Student: The target is a T9SS type A sorting domain-containing protein from Bacteroidota: MHPYVKKLNATAVDGKLFITWTTHAGFSCQDIHIELSTDSINFTRKGTYFGLCGDTAEKDYSYLIEDPFLNTTNYIRLELGNFGYSYVISEDVIYVENDVIIVPHPVTNESNMIFSNPLREEISASFYNRNGKLIYQISTKEDRISLAEIPKKHGIIVYYLVGEGNLIFRGRLFLE

The starting nanobody is: EVQLVESGGGLVQAGGSLRLSCVASGIDFNLYVLAWYRQPPGNERDWVATIVTRRLFYADSVKGRFTVSRDNAKNTLYLQMNSLEPEDTATYYCWDQRRDIWGQGTLVTVSS

Backbone model:
Amino acid sequence: MHPYVKKLNATAVDGKLFITWTTHAGFSCQDIHIELSTDSINFTRKGTYFGLCGDTAEKDYSYLIEDPFLNTTNYIRLELGNFGYSYVISEDVIYVENDVIIVPHPVTNESNMIFSNPLREEISASFYNRNGKLIYQISTKEDRISLAEIPKKHGIIVYYLVGEGNLIFRGRLFLE
Amino acid sequence: EVQLVESGGGLVQAGGSLRLSCVASGIDFNLYVLAWYRQPPGNERDWVATIVTRRLFYADSVKGRFTVSRDNAKNTLYLQMNSLEPEDTATYYCWDQRRDIWGQGTLVTVSS
Repeated sequence: MHPYVKKLNATAVDGKLFITWTTHAGFSCQDIHIELSTDSINFTRKGTYFGLCGDTAEKDYSYLIEDPFLNTTNYIRLELGNFGYSYVISEDVIYVENDVIIVPHPVTNESNMIFSNPLREEISASFYNRNGKLIYQISTKEDRISLAEIPKKHGIIVYYLVGEGNLIFRGRLFLE
Repeated sequence: EVQLVESGGGLVQAGGSLRLSCVASGIDFNLYVLAWYRQPPGNERDWVATIVTRRLFYADSVKGRFTVSRDNAKNTLYLQMNSLEPEDTATYYCWDQRRDIWGQGTLVTVSS
């Protein structure tokens, strides 16, 4: 267990990285720096929580990193001034604007369709075979859809993303 | 210039409920990120909850009891506090991290 940081957590949100941490009781006042890395070796300072003071109890803190490394794994640690560094955690930050990404493509059981949905609106995705038959449909308020359940025998699939009754995007999937 | 004003604090018995408001004022105000913190008497501020766009995050100590909501038309963030415990006694602040602006706070006292 780290002597100064009880918990450290990170959650990707719309191309940003929301960090929370908990300090053990008795932690002295100091600035805490949030550092990010793409290789877990070379860290870059991305935020500072100024004047963090502990007291006789554990305390929770939060910080939003607005400019993490996009479309990659972010490794996160806290730089604790004279107390060194926290342990490292990781969180993938995937974000696209005005586009849809399919990863991997051509589609496998591990493929996801990734898109921007910062307002968490309900998005309806419909998938049609080359003959125009609906073969799969799903709704989500998230920013991605797993493509694992699309039958692989169809070759080429046309998709439509619709939000709030409006067409957002359409395109094609290539299946193996 | 943005100002944050908290209200809705008061005295409540354990097990009771309160709803706090944080009203943001200022021209061109559109907060995507706003946090609730609380400061117990004689203690440092402690994170309670944050909204990031429409995603909600809560400290473990308040999960299931507190709920954040936002009314963009009124530039107001709400904190619904249910099943209050004496340990929830604190001055509650809202915080705009980007501008580093805190409100003046609203006192919540939970009696046993």

Where does it sit?

Tutor: Mainly across the target's strands, at V13, F18 and D60 through L64, reaching loop residues such as E66 and L119. Numbering runs sequentially along each chain, without an antibody scheme. Every structure and binding verdict here comes from computation, not experiment.

Student: Would you keep or drop the candidate F29->S + T53->G + R54->K?

Tutor: Keep it; predicted binding improves, so it becomes the working design. In CDR2, T53's hydrogen bonds to the target's D14 and P118 backbone disappear, as does R54's hold on L119. Position 29 in CDR1 makes no steady contact either way. However, the binder's W95 gains packing on the target's Y63, and its R55 no longer sits near the like-charged R120. That may outweigh the losses, but no single mutation can take credit.

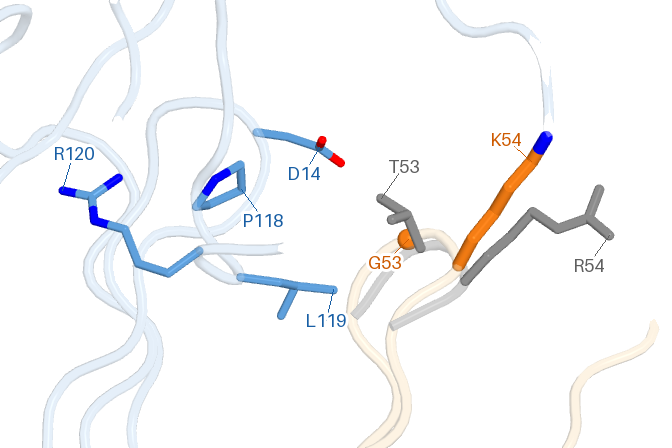
R54->K and T53->G near the target's D14, P118, L119 and R120, with old side chains gray, new ones orange and target residues blue. The close-ups each come from a single predicted structure, whose polar contacts are dashed; only those that persist from model to model count as bonds in the text.

Student: Is T50->I + F57->L predicted to strengthen or weaken binding?

Tutor: To weaken it greatly, leaving no reliable pose. Both are in CDR2: T50 rests on the target's F18, and F57 covers T11, V13 and F18. Leucine may cover that patch less well than a flat ring, or isoleucine may crowd it.

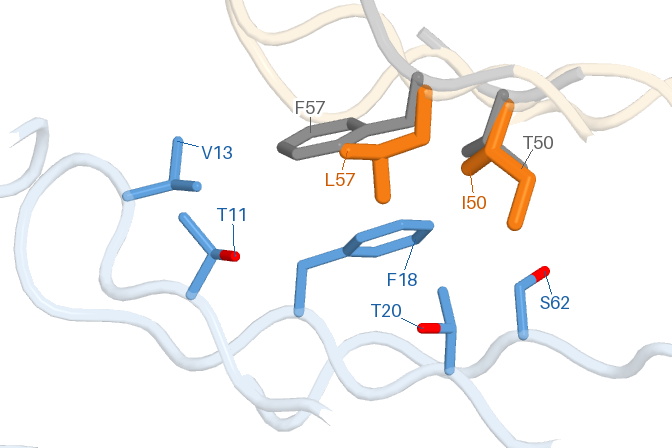
F57->L and T50->I laid onto the earlier pose, by the target's T11, V13, F18, T20 and S62.

Student: Is R55->S + D100->T a gain or a loss?

Tutor: A predicted loss. In the working design, CDR2's R55 lies against the target's V13 and L119, whereas serine only grazes V13. CDR3 loses D100's faint touch on the target's F50, and W95 comes off Y63. Arginine's long hydrocarbon stem may be useful packing, though the two mutations aren't separated.

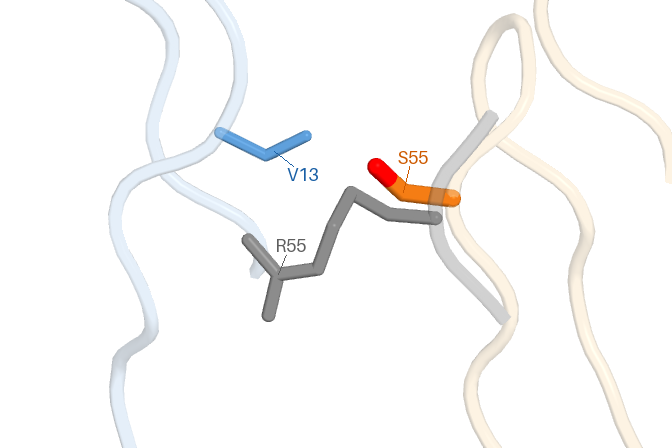
R55->S by the target's V13, with the old binder laid onto the new pose.

Student: Is the binder worse after Y32->N + R55->Y + D100->P?

Tutor: Yes, it is predicted to bind far worse, and it can't be placed with confidence. CDR1's Y32 has no steady contact to lose. Tyrosine may not reproduce R55's flexible reach to the target's V13 and L119, and proline may distort CDR3, but the cause is unresolved.

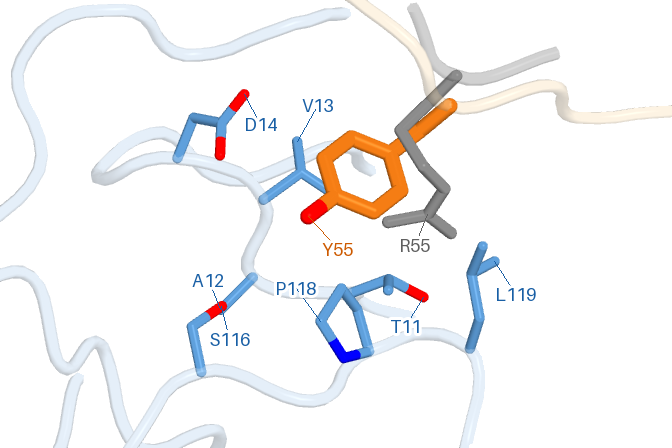
R55->Y near the target's V13, D14, P118 and L119.

Student: Is S29->F + V33->A deleterious?

Tutor: No, it is predicted to help, and becomes the working design. The restored F29 still makes no steady contact, and A33 in CDR1 only brushes the target's L64, where valine packs. Elsewhere, the binder's Y32 gains a hydrogen bond to D14, its Y37 gains one to S62, and its K54 settles on L119, although W95 leaves Y63. The pair may let the binder seat itself differently.

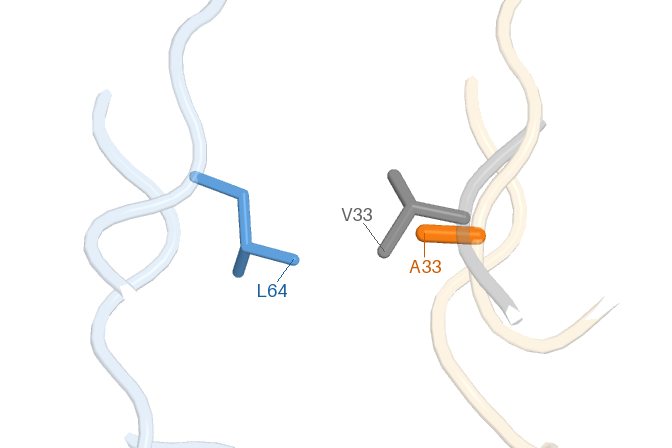
V33->A by the target's L64, with the old binder laid onto the new pose.

Student: How does A33->G + K54->R change affinity?

Tutor: It is expected to lower it sharply, with no dependable pose. Glycine removes the methyl group near the target's L64 and may loosen the backbone. Arginine keeps the charge of the lysine lying on L119, so it looks like the milder mutation, but this candidate can't separate them.

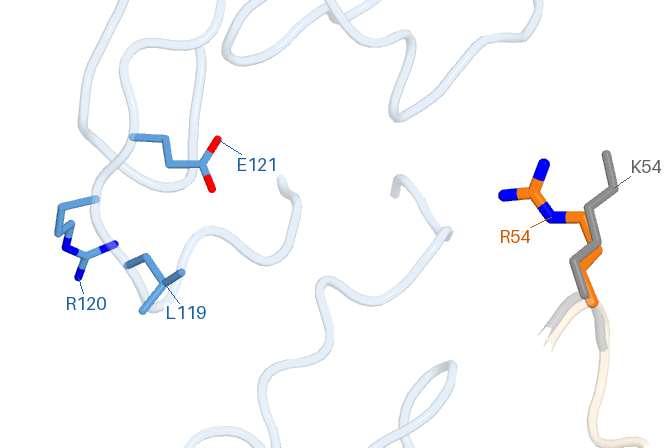
K54->R near the target's L119, R120 and E121.

Student: Keep or drop R98->Q?

Tutor: Drop it; predicted binding suffers badly and the pose becomes uncertain. CDR3's R98 forms a salt bridge with the target's E66, which neutral glutamine cannot. That bridge seems to matter more than any repulsion from the target's nearby K16.

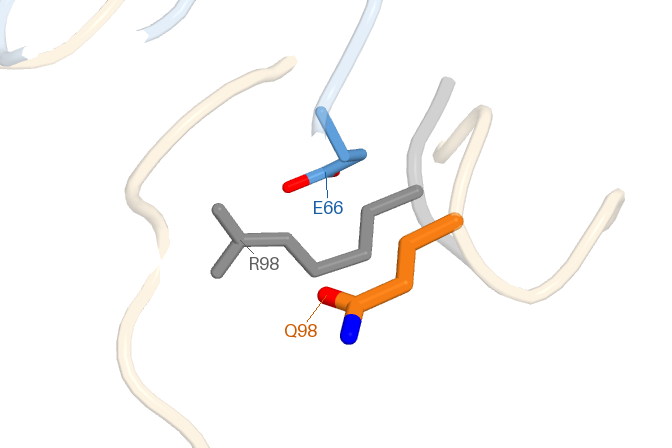
R98->Q beside the target's E66.

Student: Does Q97->D strengthen or weaken binding?

Tutor: It is predicted to weaken it severely, and no clear pose emerges. CDR3's Q97 lies against the target's Y63 and L64 and hydrogen-bonds to the L64 backbone. Aspartate is shorter, lacks the amide's hydrogen-bond donor and brings negative charge near E66, any of which could hurt.

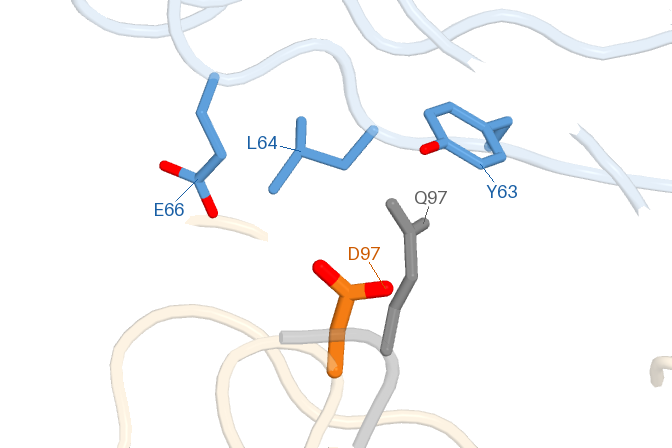
Q97->D near the target's Y63, L64 and E66.

Student: Is F57->M + A59->V a gain or a loss?

Tutor: A large predicted loss, without a trustworthy pose. Methionine is hydrophobic but offers no ring to the target's T11, V13 and F18. Valine also adds bulk where CDR2's A59 just skims the target's D60, so either could be responsible.

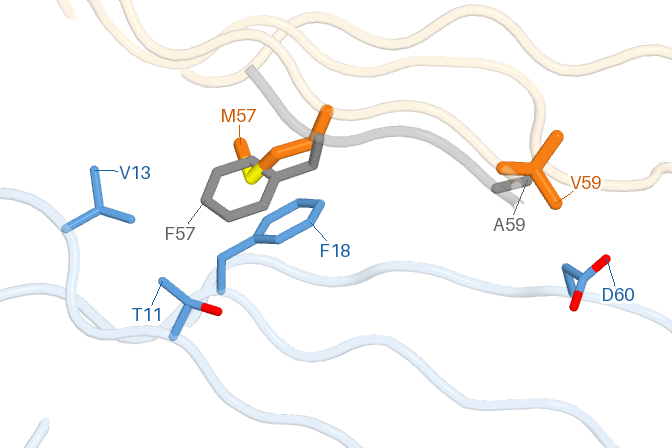
F57->M and A59->V near the target's T11, V13, F18 and D60.

Student: Is the binder worse after K54->R alone?

Tutor: No, it is predicted to bind about the same, so lysine stays. Arginine also packs on the target's L119 and adds a hydrogen bond to its backbone, without evident benefit. This points to A33->G as the likely problem in the earlier pair.

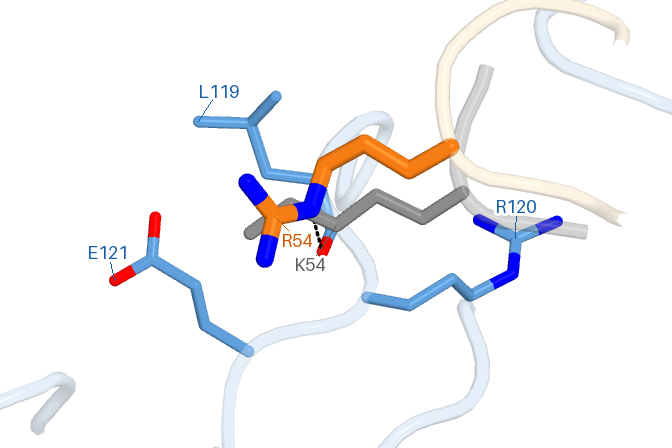
K54->R by the target's L119, R120 and E121.

Student: Is Y32->G deleterious?

Tutor: No, it is advantageous in the prediction, and joins the working design. Tyrosine's hydrogen bond to the target's D14 and its packing on K16 give way to light touches on K16, L64 and E66. Meanwhile, the binder's A33 now packs properly on L64. Removing the ring plausibly lets CDR1 settle closer.

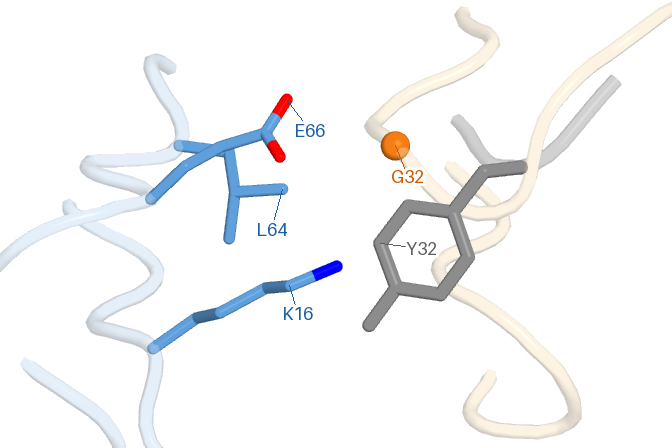
Y32->G near the target's K16, L64 and E66, with the old binder laid onto the new pose.

Student: How does G32->P + R98->Y change affinity?

Tutor: Modelled affinity falls steeply, and the pose is in doubt. Tyrosine can't supply the salt bridge to the target's E66, echoing the glutamine result. Proline may also restrict a CDR1 backbone that lies close to the target.

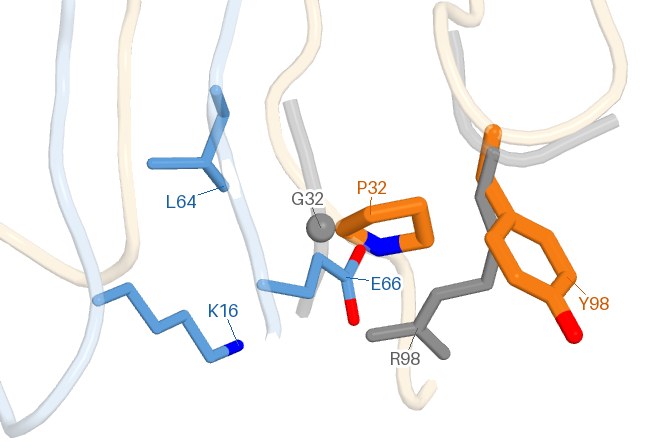
G32->P and R98->Y near the target's K16, L64 and E66.

Student: Keep or drop G32->R?

Tutor: Drop it; predicted binding suffers greatly. Arginine only grazes the target's L64, losing glycine's touches on K16 and E66, although the binder's K54 gains a hydrogen bond to the L119 backbone. Since tyrosine is tolerated here, size alone is an incomplete explanation. Positive charge near the target's K16 may contribute.

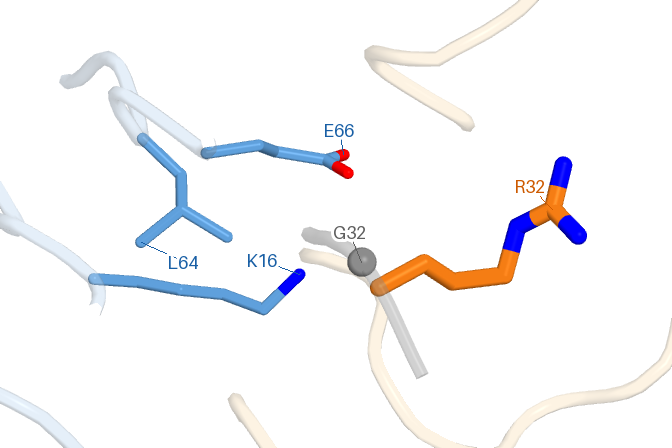
G32->R near the target's K16, L64 and E66.

Student: Does F57->H + D100->S strengthen or weaken binding?

Tutor: It is predicted to weaken it greatly. Histidine keeps the packing on the target's F18 but loses T11 and V13, and serine loses D100's slight touch on F50. A smaller, more polar ring probably suits this patch poorly, though position 57 never changes alone.

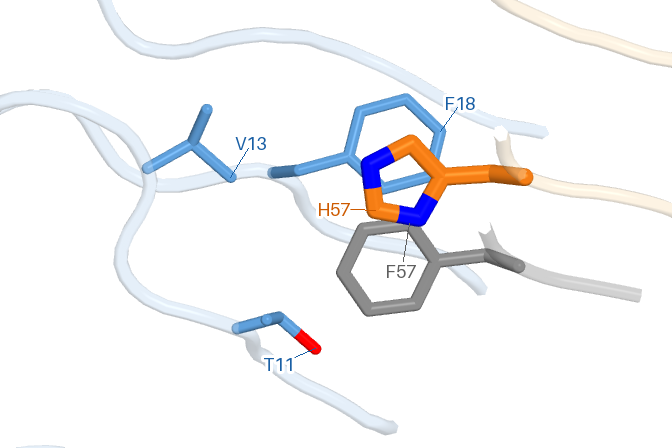
F57->H by the target's T11, V13 and F18.

Student: Is D28->T + K54->R + Q97->E a gain or a loss?

Tutor: A large predicted loss, with no convincing pose. CDR1's D28 has no steady contact, and K54->R alone is neutral in an earlier design, so suspicion falls on Q97->E. Glutamate matches glutamine's length but, like aspartate, is charged and can't donate a hydrogen bond to the target's L64 backbone.

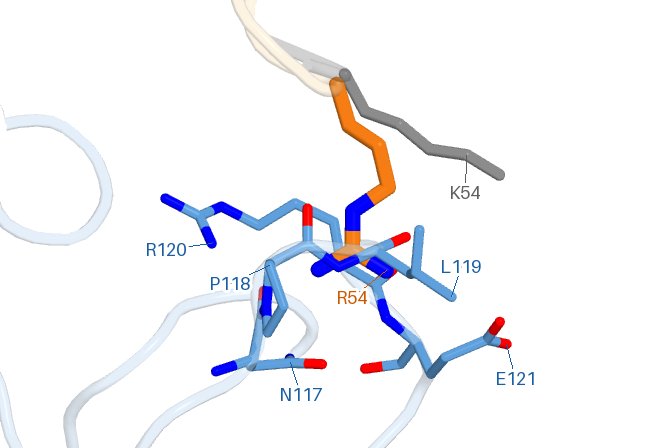
K54->R laid onto the earlier pose, near the target's N117 through E121.

Student: Which design is best overall?

Tutor: The working design, carrying Y32->G + V33->A + T53->G + R54->K relative to the start. It has a confident modelled interface and far better predicted binding. Its sequence is: EVQLVESGGGLVQAGGSLRLSCVASGIDFNLGALAWYRQPPGNERDWVATIVGKRLFYADSVKGRFTVSRDNAKNTLYLQMNSLEPEDTATYYCWDQRRDIWGQGTLVTVSS

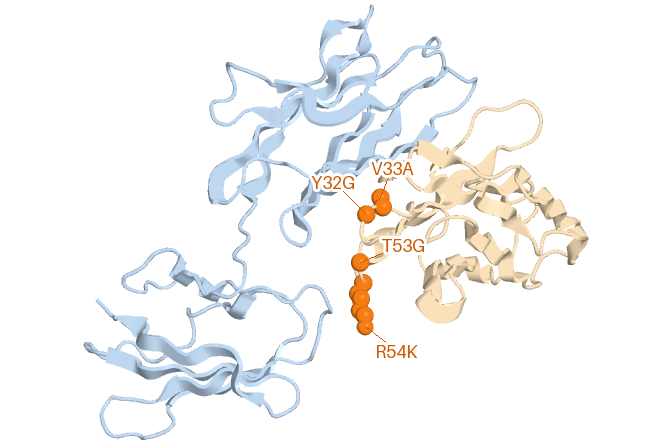
The final complex, with the target pale blue, the binder pale orange and side chains that differ from the start as orange spheres.

Student: So what does this target want from a binder?

Tutor: The predictions favor hydrophobic cover for the target's V13 and F18, from the binder's F57, helped by T50, V52 and the stem of R55. They favor a neutral amide at binder position 97 for the L64 backbone, and arginine at 98 for E66. In CDR1, small residues do best, G32 with A33, while 54 accepts lysine or arginine against L119.

The framework also carries the modelled interface, though no candidate tests it. The binder's W47 packs on the target's F18, T20 and D60 through S62, its Y37 hydrogen-bonds to S62, and its own D60 pairs with K7.

The predictions disfavor aspartate at 97, a neutral residue at 98 and arginine at 32. Less certainly, since these mutations come in groups, they disfavor glutamate at 97, glycine at 33, and replacing F57 or R55.